# Side-chain swaps in a nanobody modelled against a phage integrase domain

A tryptophan on a helix was the most distinctive residue of the site, lying with a phenylalanine and a leucine in a nonpolar patch bordered by lysines. The target was a phage integrase central domain-containing protein from Orbaceae, possibly one domain of it, and the binder was a nanobody. All structures and effects described here came from a computational model and remain unverified by experiment.

Target sequence: MKQGIDPQVHKAELEQRKQYEIISTFKKVATDWFKVKSSKGLIEITLKGIWNSLELHIFPYIGNSSIFKIKAKDFTKVMEPLRANGKLETIKRLCQRINEIMFML

Starting nanobody: EVKLVESGGGLVQPGGSLRLSCAASGSFSSNSPMGWYRQTPGKQRDLVADIIFDFVPDYGDSVKGRFTISRDNTKNTVYLQMNSLKPEDTAVYYCYGVSRGGRKYWGQGTQVTVSS

Here is the predicted structure of the unmutated complex.
Amino acid sequence: MKQGIDPQVHKAELEQRKQYEIISTFKKVATDWFKVKSSKGLIEITLKGIWNSLELHIFPYIGNSSIFKIKAKDFTKVMEPLRANGKLETIKRLCQRINEIMFML
Amino acid sequence: EVKLVESGGGLVQPGGSLRLSCAASGSFSSNSPMGWYRQTPGKQRDLVADIIFDFVPDYGDSVKGRFTISRDNTKNTVYLQMNSLKPEDTAVYYCYGVSRGGRKYWGQGTQVTVSS
Repeated sequence: MKQGIDPQVHKAELEQRKQYEIISTFKKVATDWFKVKSSKGLIEITLKGIWNSLELHIFPYIGNSSIFKIKAKDFTKVMEPLRANGKLETIKRLCQRINEIMFML
Repeated sequence: EVKLVESGGGLVQPGGSLRLSCAASGSFSSNSPMGWYRQTPGKQRDLVADIIFDFVPDYGDSVKGRFTISRDNTKNTVYLQMNSLKPEDTAVYYCYGVSRGGRKYWGQGTQVTVSS
């Protein structure tokens, strides 16, 4: 007969998880993703373009949001100015980057 | 061969400011992180800040908003501006960098002491 998990260990693990979710902002995860992406042989101007696009279009709106609490509707709202201005290729590239960033989890 | 030379540590009162510098010699890539870790006795080294190129900084949670990292890629030098210093910032600060081949390099460390 195996004993259940110690309630104090379980509580500590739940609090650690909650803190991780709070500090795991979209921008923090994107920074970690960019460190990986920058090591894969892309040239600096391409990498700077990728980062600048996130800084211009994404981070002002959701950069400080917990990545675990962001919903699809939040990305739809972030893309709306680009959609209204016909920037469909920019939206496509940003969605690609966002999917890669979310995959870091 | 890559060598990292830190400077700028010292003793400072709480609420004070200090600026660290770290110059790298040898072949070093701007697309790799350079920055700072710190260590107190008996603990692991913790990230303080690092930066890729001169435009992607990353900060430890306890220093965000108080410390600013910058990088001059033409001089292979990173700078850490430390403002609003607290006693818990007391540590040995190690410059850290990753070479083009992925190998990590560490400086010898500089002591920062925040005390009344």

Residues were numbered sequentially along each chain, without an antibody numbering scheme. At the start, the binder's CDR2 loop supplied most of the interface. Its Ile52, Phe53, Phe55 and Val56 lay against the target's Phe34, Lys35, Glu44, Leu47, Lys48 and Trp51, while its Asp50 and Asp58 formed salt bridges with target lysines. Each step applied swaps to the reference, meaning the best binder so far.

## Step 1: phenylalanine in place of Ser29, isoleucine in place of Pro33, valine in place of Ile52, threonine in place of Asp54

In simulations of the complex, this variant was predicted to bind less favorably than the reference, and it was dropped. Of these binder residues, only Ile52 had made steady contact, against target Lys35. The variant had no reliable placement, so its contacts offered no explanation.

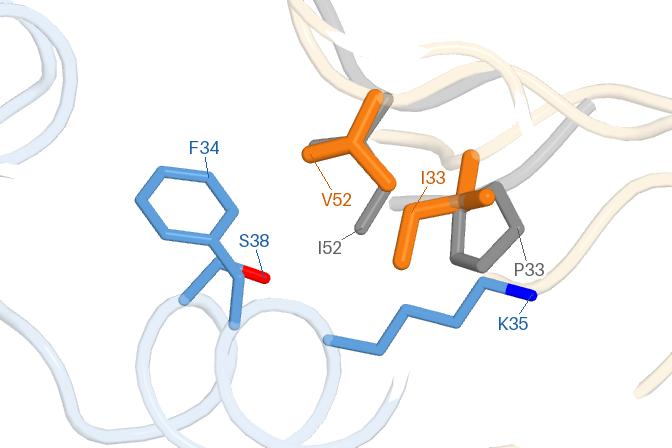
Valine in place of Ile52 and isoleucine in place of Pro33, overlaid on the earlier pose near target Phe34, Lys35 and Ser38, with old side chains gray, new ones orange and target residues blue. Dashes in these pictures mark polar contacts in a single prediction; the text goes by what most predictions agree on, which may be fewer bonds.

## Step 2: glutamine in place of Ser30, tryptophan in place of Phe53, threonine in place of Val56, phenylalanine in place of Asp58

With these swaps, the nanobody was predicted to bind more loosely, and they were discarded. Binder Asp58 had paired with target Lys28 and Lys35, which phenylalanine cannot do by charge. Threonine brought a hydroxyl where binder Val56 had met target Phe34 and Trp51. Either might have hurt, but no dependable pose emerged.

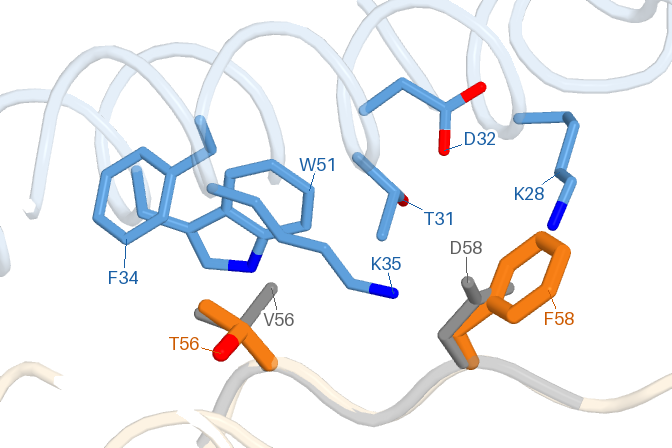
Phenylalanine in place of Asp58 and threonine in place of Val56, overlaid on the earlier pose near target Lys28, Phe34, Lys35 and Trp51.

## Step 3: tyrosine in place of Phe53, serine in place of Phe55, isoleucine in place of Val56, asparagine in place of Pro57

This mutant was expected to bind less avidly than the reference and was set aside. Binder Phe53 had covered target Phe34, Glu44 and Leu47, and binder Phe55 had covered target Lys48 and Trp51. Serine offered far less nonpolar surface, a plausible cost, although the model could not place the variant.

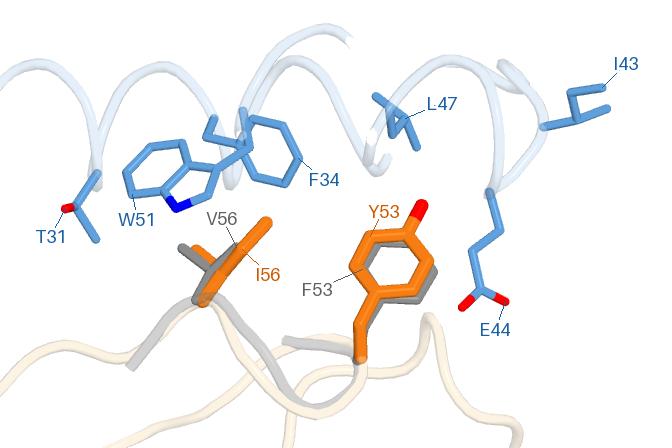
Tyrosine in place of Phe53 and isoleucine in place of Val56, overlaid on the earlier pose near target Phe34, Leu47 and Trp51.

## Step 4: isoleucine in place of Pro33

Under this swap, predicted affinity rose sharply, and the variant became the reference. In CDR1, Pro33 had made no lasting contact, whereas isoleucine rested against target Lys35. Lysine has a long hydrocarbon stem beneath its charge, and covering it probably outweighed the loss of a backbone hydrogen bond from binder Asn31 to target Ser38. The other swaps of step 1 had apparently masked this benefit.

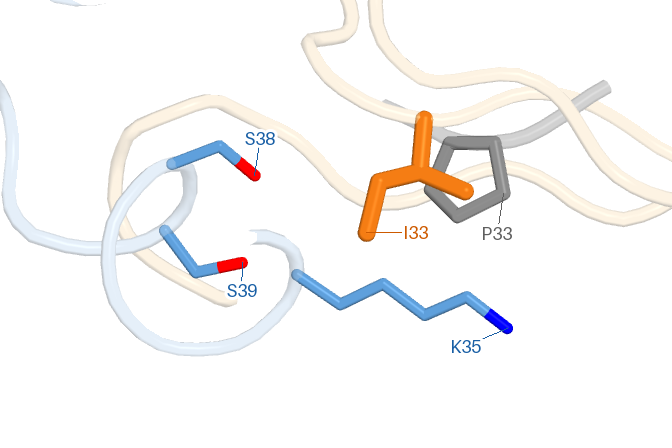
Isoleucine in place of Pro33, beside target Lys35, Ser38 and Ser39.

## Step 5: arginine in place of Ile33, tryptophan in place of Phe55, isoleucine in place of Val56, glycine in place of Val98

In simulations, this variant was predicted to bind far less favorably, and the reference stood. Arginine put a positive charge where isoleucine had touched target Lys35, and both CDR2 swaps added bulk against target Phe34 and Trp51. Repulsion and crowding were possible, but the pose was too uncertain to confirm either.

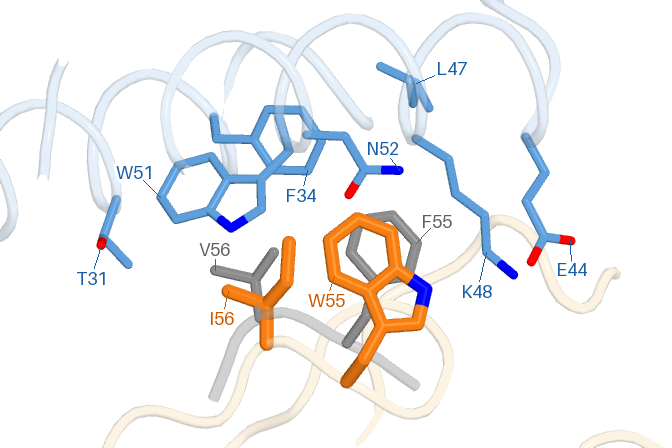
Tryptophan in place of Phe55 and isoleucine in place of Val56, near target Phe34, Lys48 and Trp51.

## Step 6: threonine in place of Pro57, lysine in place of Arg100

With this pair, the nanobody was predicted to bind more tightly, and both swaps were carried forward. Binder Thr57 only grazed target Thr31. In CDR3, Lys100 lacked the backbone hydrogen bonds that Arg100 had made with target Lys40 and Gly41, while binder Asn31 gained one to the backbone of target Leu42. These mixed changes did not clearly explain the improvement.

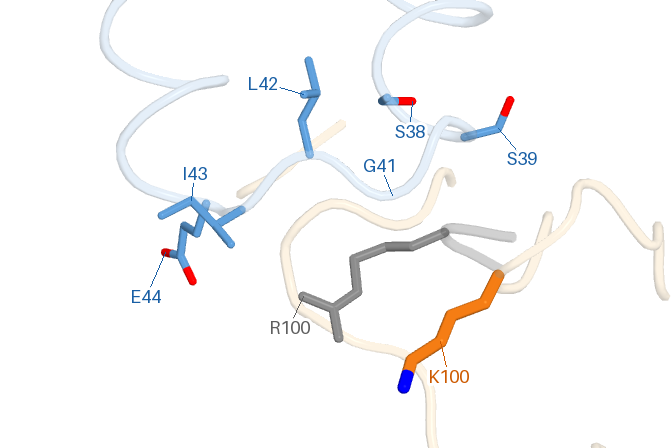
Lysine in place of Arg100, near target Ser39, Gly41 and Leu42.

## Step 7: alanine in place of Ile33, valine in place of Ile52, tyrosine in place of Phe55, glutamate in place of Asp58

This mutant was expected to bind much less avidly and was dropped. Binder Ala33 no longer reached target Lys35, Val52 lost target Lys35 and Ser38, and Tyr55 lost target Trp51. Binder Glu58 kept its salt bridges but no longer lay against the target's lysines. Charge pairing alone seemed insufficient once the surrounding packing had thinned.

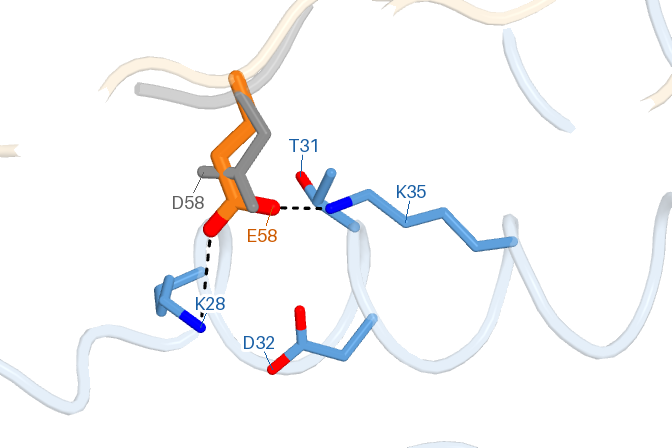
Glutamate in place of Asp58, beside target Lys28, Thr31, Asp32 and Lys35.

## Step 8: methionine in place of Asn31, tyrosine in place of Ile52, tyrosine in place of Phe53, glutamate in place of Asp58

Under these swaps, computed affinity fell steeply, and none was kept. Methionine lacked the amide of binder Asn31, which had bonded to target Leu42. Tyrosine may also have been too large for the space Ile52 filled between target Phe34, Lys35 and Ser38. Without a trustworthy pose, both explanations remained conjecture.

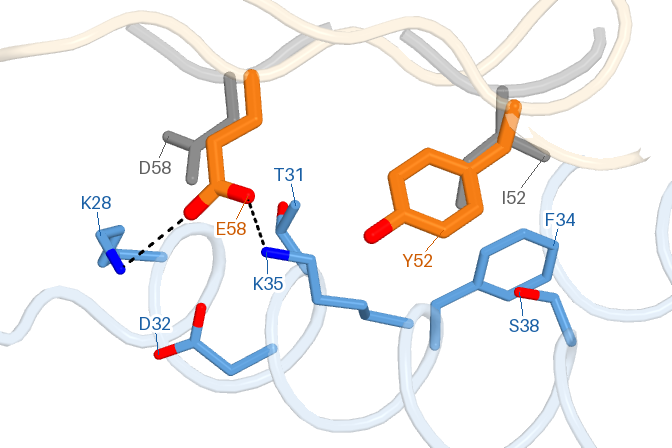
Glutamate in place of Asp58 and tyrosine in place of Ile52, near target Lys28, Phe34, Lys35 and Ser38.

## Step 9: glutamine in place of Phe53, proline in place of Asp58

In simulations, this variant was predicted to bind far less favorably and found no settled position, so the reference was retained. The swaps removed both the ring against target Phe34 and Leu47 and the acid pairing with target Lys28 and Lys35. Their separate costs could not be determined.

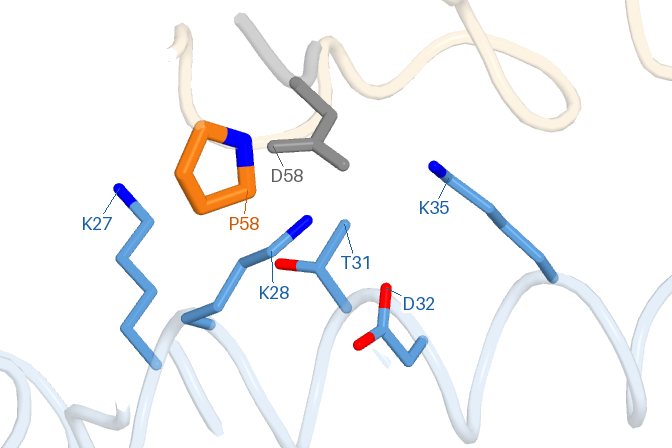
Proline in place of Asp58, overlaid on the earlier pose near target Lys28, Thr31 and Lys35.

## Step 10: valine in place of Ile52

With valine here, the nanobody was predicted to bind more loosely, and isoleucine stayed. The shorter side chain still met target Phe34 but lost target Lys35 and Ser38, and binder Asp58 also stopped packing against that lysine. Isoleucine's extra carbon thus appeared to help enclose it. The same swap may have contributed to the losses in steps 1 and 7.

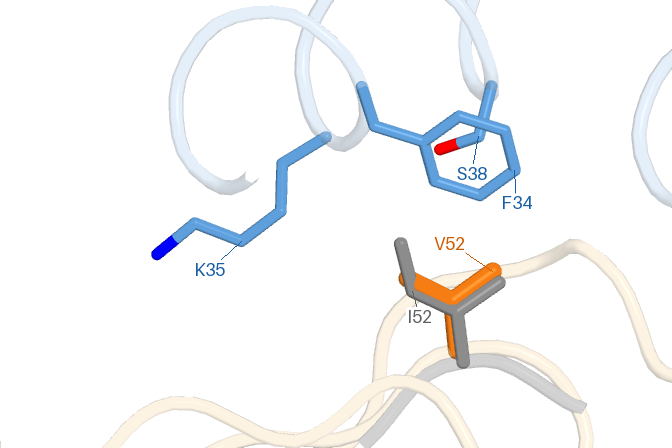
Valine in place of Ile52, beside target Phe34, Lys35 and Ser38.

## Step 11: threonine in place of Phe28, threonine in place of Ser32, tyrosine in place of Gly101, arginine in place of Lys104

This mutant was expected to bind more avidly and became the reference. Binder Thr32 settled against target Ser38, and binder Tyr101 lay on target Gly41, whose lack of a side chain can let a ring approach the backbone. Binder positions 28 and 104 made no steady contact before or after.

Elsewhere, framework Lys75 gained a salt bridge with target Glu44, and binder Phe55 reached target Phe34. However, binder Asp54 came close to the like charge of target Glu44, and binder Ser30 and Asn31 lost their hydrogen bonds. No single swap could be credited.

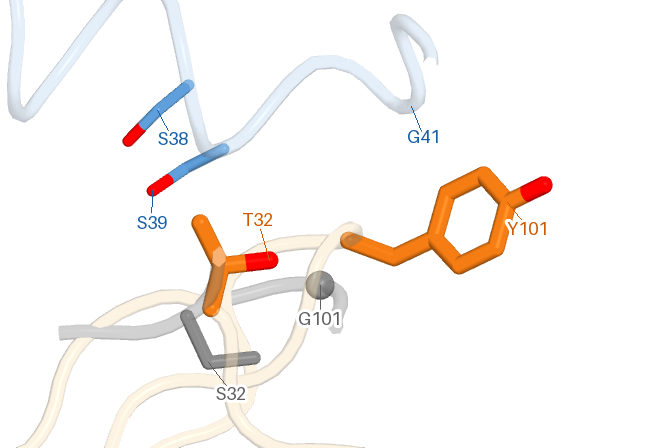
Tyrosine in place of Gly101 and threonine in place of Ser32, beside target Ser38, Ser39 and Gly41.

## Step 12: glutamate in place of Asp50, lysine in place of Asp54, glutamine in place of Asp58, asparagine in place of Lys100

Under these swaps, predicted affinity dropped greatly, and the reference was unchanged. Binder Glu50 still paired with target Lys35, but neutral Gln58 lost the salt bridges to target Lys28 and Lys35, a likely cost. Binder Lys54 removed the like-charge contact with target Glu44 without pairing with it, and the bridge from binder Lys75 disappeared. Binder Asn100 retained backbone bonds to target Lys40 and Gly41, which were present again in the reference.

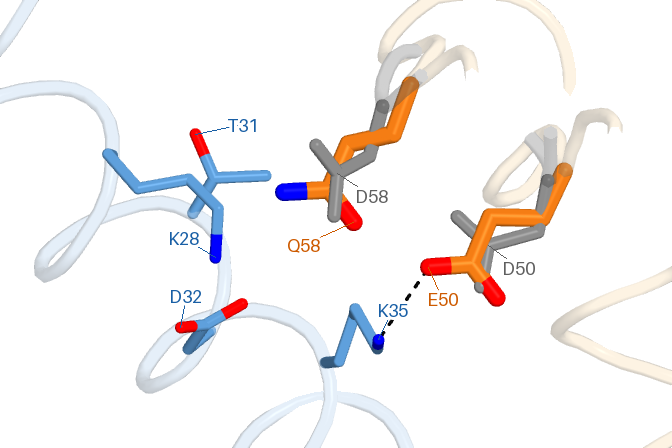
Glutamine in place of Asp58 and glutamate in place of Asp50, beside target Lys28, Asp32 and Lys35.

## Step 13: isoleucine in place of Phe53, phenylalanine in place of Asp54, tyrosine in place of Phe55, leucine in place of Tyr101

In simulations, this variant was predicted to bind far less favorably and was discarded. Binder Ile53 touched more of the patch, and Phe54 met target Glu44. Binder Tyr55 kept target Trp51 and hydrogen-bonded to target Asn52 and Glu55, but left target Phe34 and Lys48. Binder Leu101 only brushed the target's loop. The lost ring contacts may have mattered more than the new ones, though the contacts did not account for so large a drop.

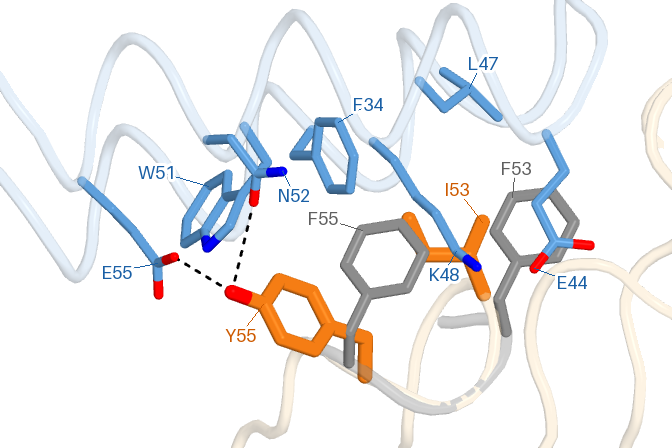
Tyrosine in place of Phe55 and isoleucine in place of Phe53, near target Phe34, Leu47, Trp51, Asn52 and Glu55.

## Step 14: leucine in place of Ile33, methionine in place of Ile52, leucine in place of Phe53, methionine in place of Tyr101

With these swaps, the nanobody was predicted to bind much more loosely, and none was adopted. The original side chains had touched target Phe34, Lys35, Gly41, Glu44 and Leu47. Every replacement was nonpolar, yet no reliable pose remained, suggesting that shape mattered as well as hydrophobicity.

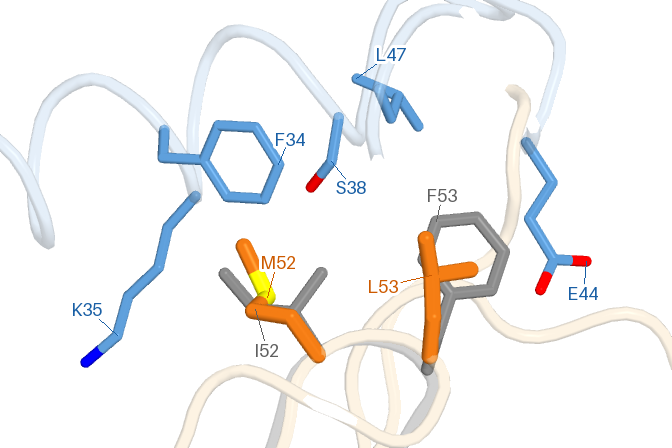
Methionine in place of Ile52 and leucine in place of Phe53, near target Phe34, Lys35 and Leu47.

## Step 15: proline in place of Phe55

This mutant was expected to bind far less avidly and was dropped. Phenylalanine had spanned target Phe34, Lys48 and Trp51, whereas proline only skimmed target Trp51 and Glu55. Binder Phe53 moved from target Glu44 toward Phe34 and Lys48, and binder Thr32 lost target Ser38. The lost aromatic surface was a likely cause, though proline's constrained backbone could also have reshaped the loop.

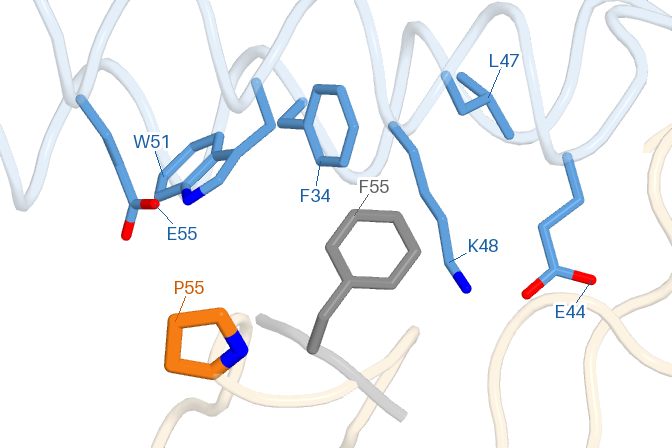
Proline in place of Phe55, near target Phe34, Lys48, Trp51 and Glu55.

## Step 16: phenylalanine in place of Val98, asparagine in place of Tyr101

Under this pair, computed affinity went down, and the reference stood. Binder Phe98 made only glancing contact with target Ser39, and Asn101 did not replace the tyrosine's contact with target Gly41. Binder Lys100 also lost its backbone bonds to target Lys40 and Gly41, suggesting that CDR3 had loosened from that loop.

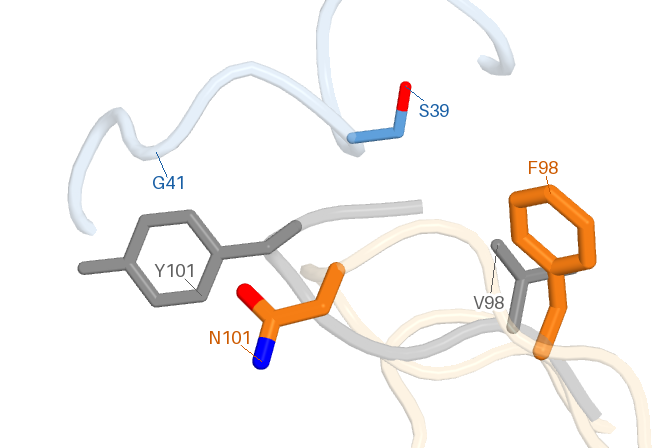
Asparagine in place of Tyr101 and phenylalanine in place of Val98, near target Ser39 and Gly41.

## Step 17: serine in place of Ile52, tryptophan in place of Phe53, leucine in place of Phe55, alanine in place of Val56

In simulations, this variant was predicted to bind far less favorably and was not kept. Positions 52, 55 and 56 of the binder, all previously against target Phe34, became smaller, while position 53 grew. The nonpolar fit was probably disrupted, but the model gave no dependable placement.

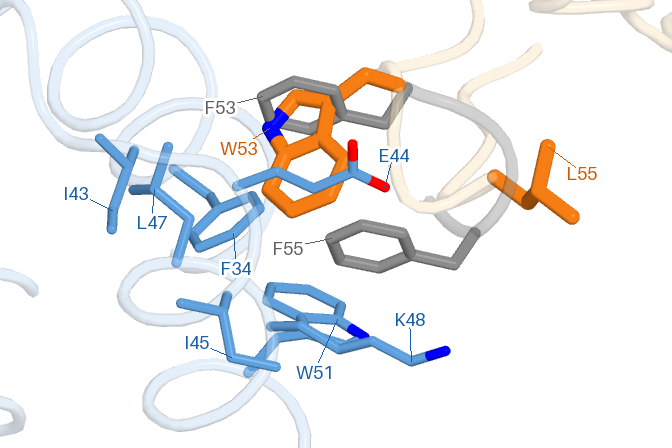
Leucine in place of Phe55 and tryptophan in place of Phe53, overlaid on the earlier pose near target Phe34, Leu47 and Trp51.

## The final design

The best design was that of step 11, which combined the swaps of steps 4, 6 and 11. It was predicted to bind far better than the starting nanobody, with a confidently modelled interface.

Final nanobody: EVKLVESGGGLVQPGGSLRLSCAASGSTSSNTIMGWYRQTPGKQRDLVADIIFDFVTDYGDSVKGRFTISRDNTKNTVYLQMNSLKPEDTAVYYCYGVSKYGRRYWGQGTQVTVSS

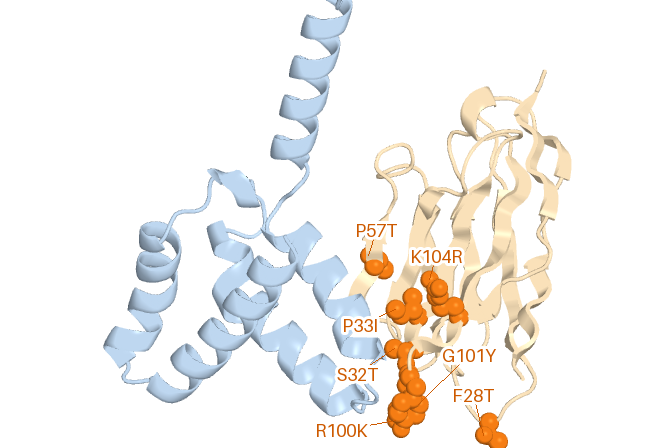
The whole final complex, with the target pale blue, the binder pale orange and side chains that differ from the start as orange spheres.

## What the target wanted from a binder

The predictions favored enclosing target Lys35 with both nonpolar and acidic side chains. Binder Ile33 and Ile52 covered it, each supported by a single swap, while binder Asp50 and Asp58 paired with its charge. Asp58 also reached target Lys28, despite lying near target Asp32.

Over the target's Phe34, Leu47 and Trp51, the predictions favored binder Phe53, Phe55 and Val56, although only Phe55 was tested alone. At the edge, they favored a design with binder Thr32 against target Ser38, Tyr101 on target Gly41, the backbone of position 100 bonded to the target's loop, and Lys75 paired with target Glu44.

The clearest things to avoid were shortening binder Ile52 and replacing the ring of Phe55 with proline. Every variant that removed the charge at binder position 58 or changed several CDR2 contact residues together was also predicted to bind worse, even when it added hydrogen bonds.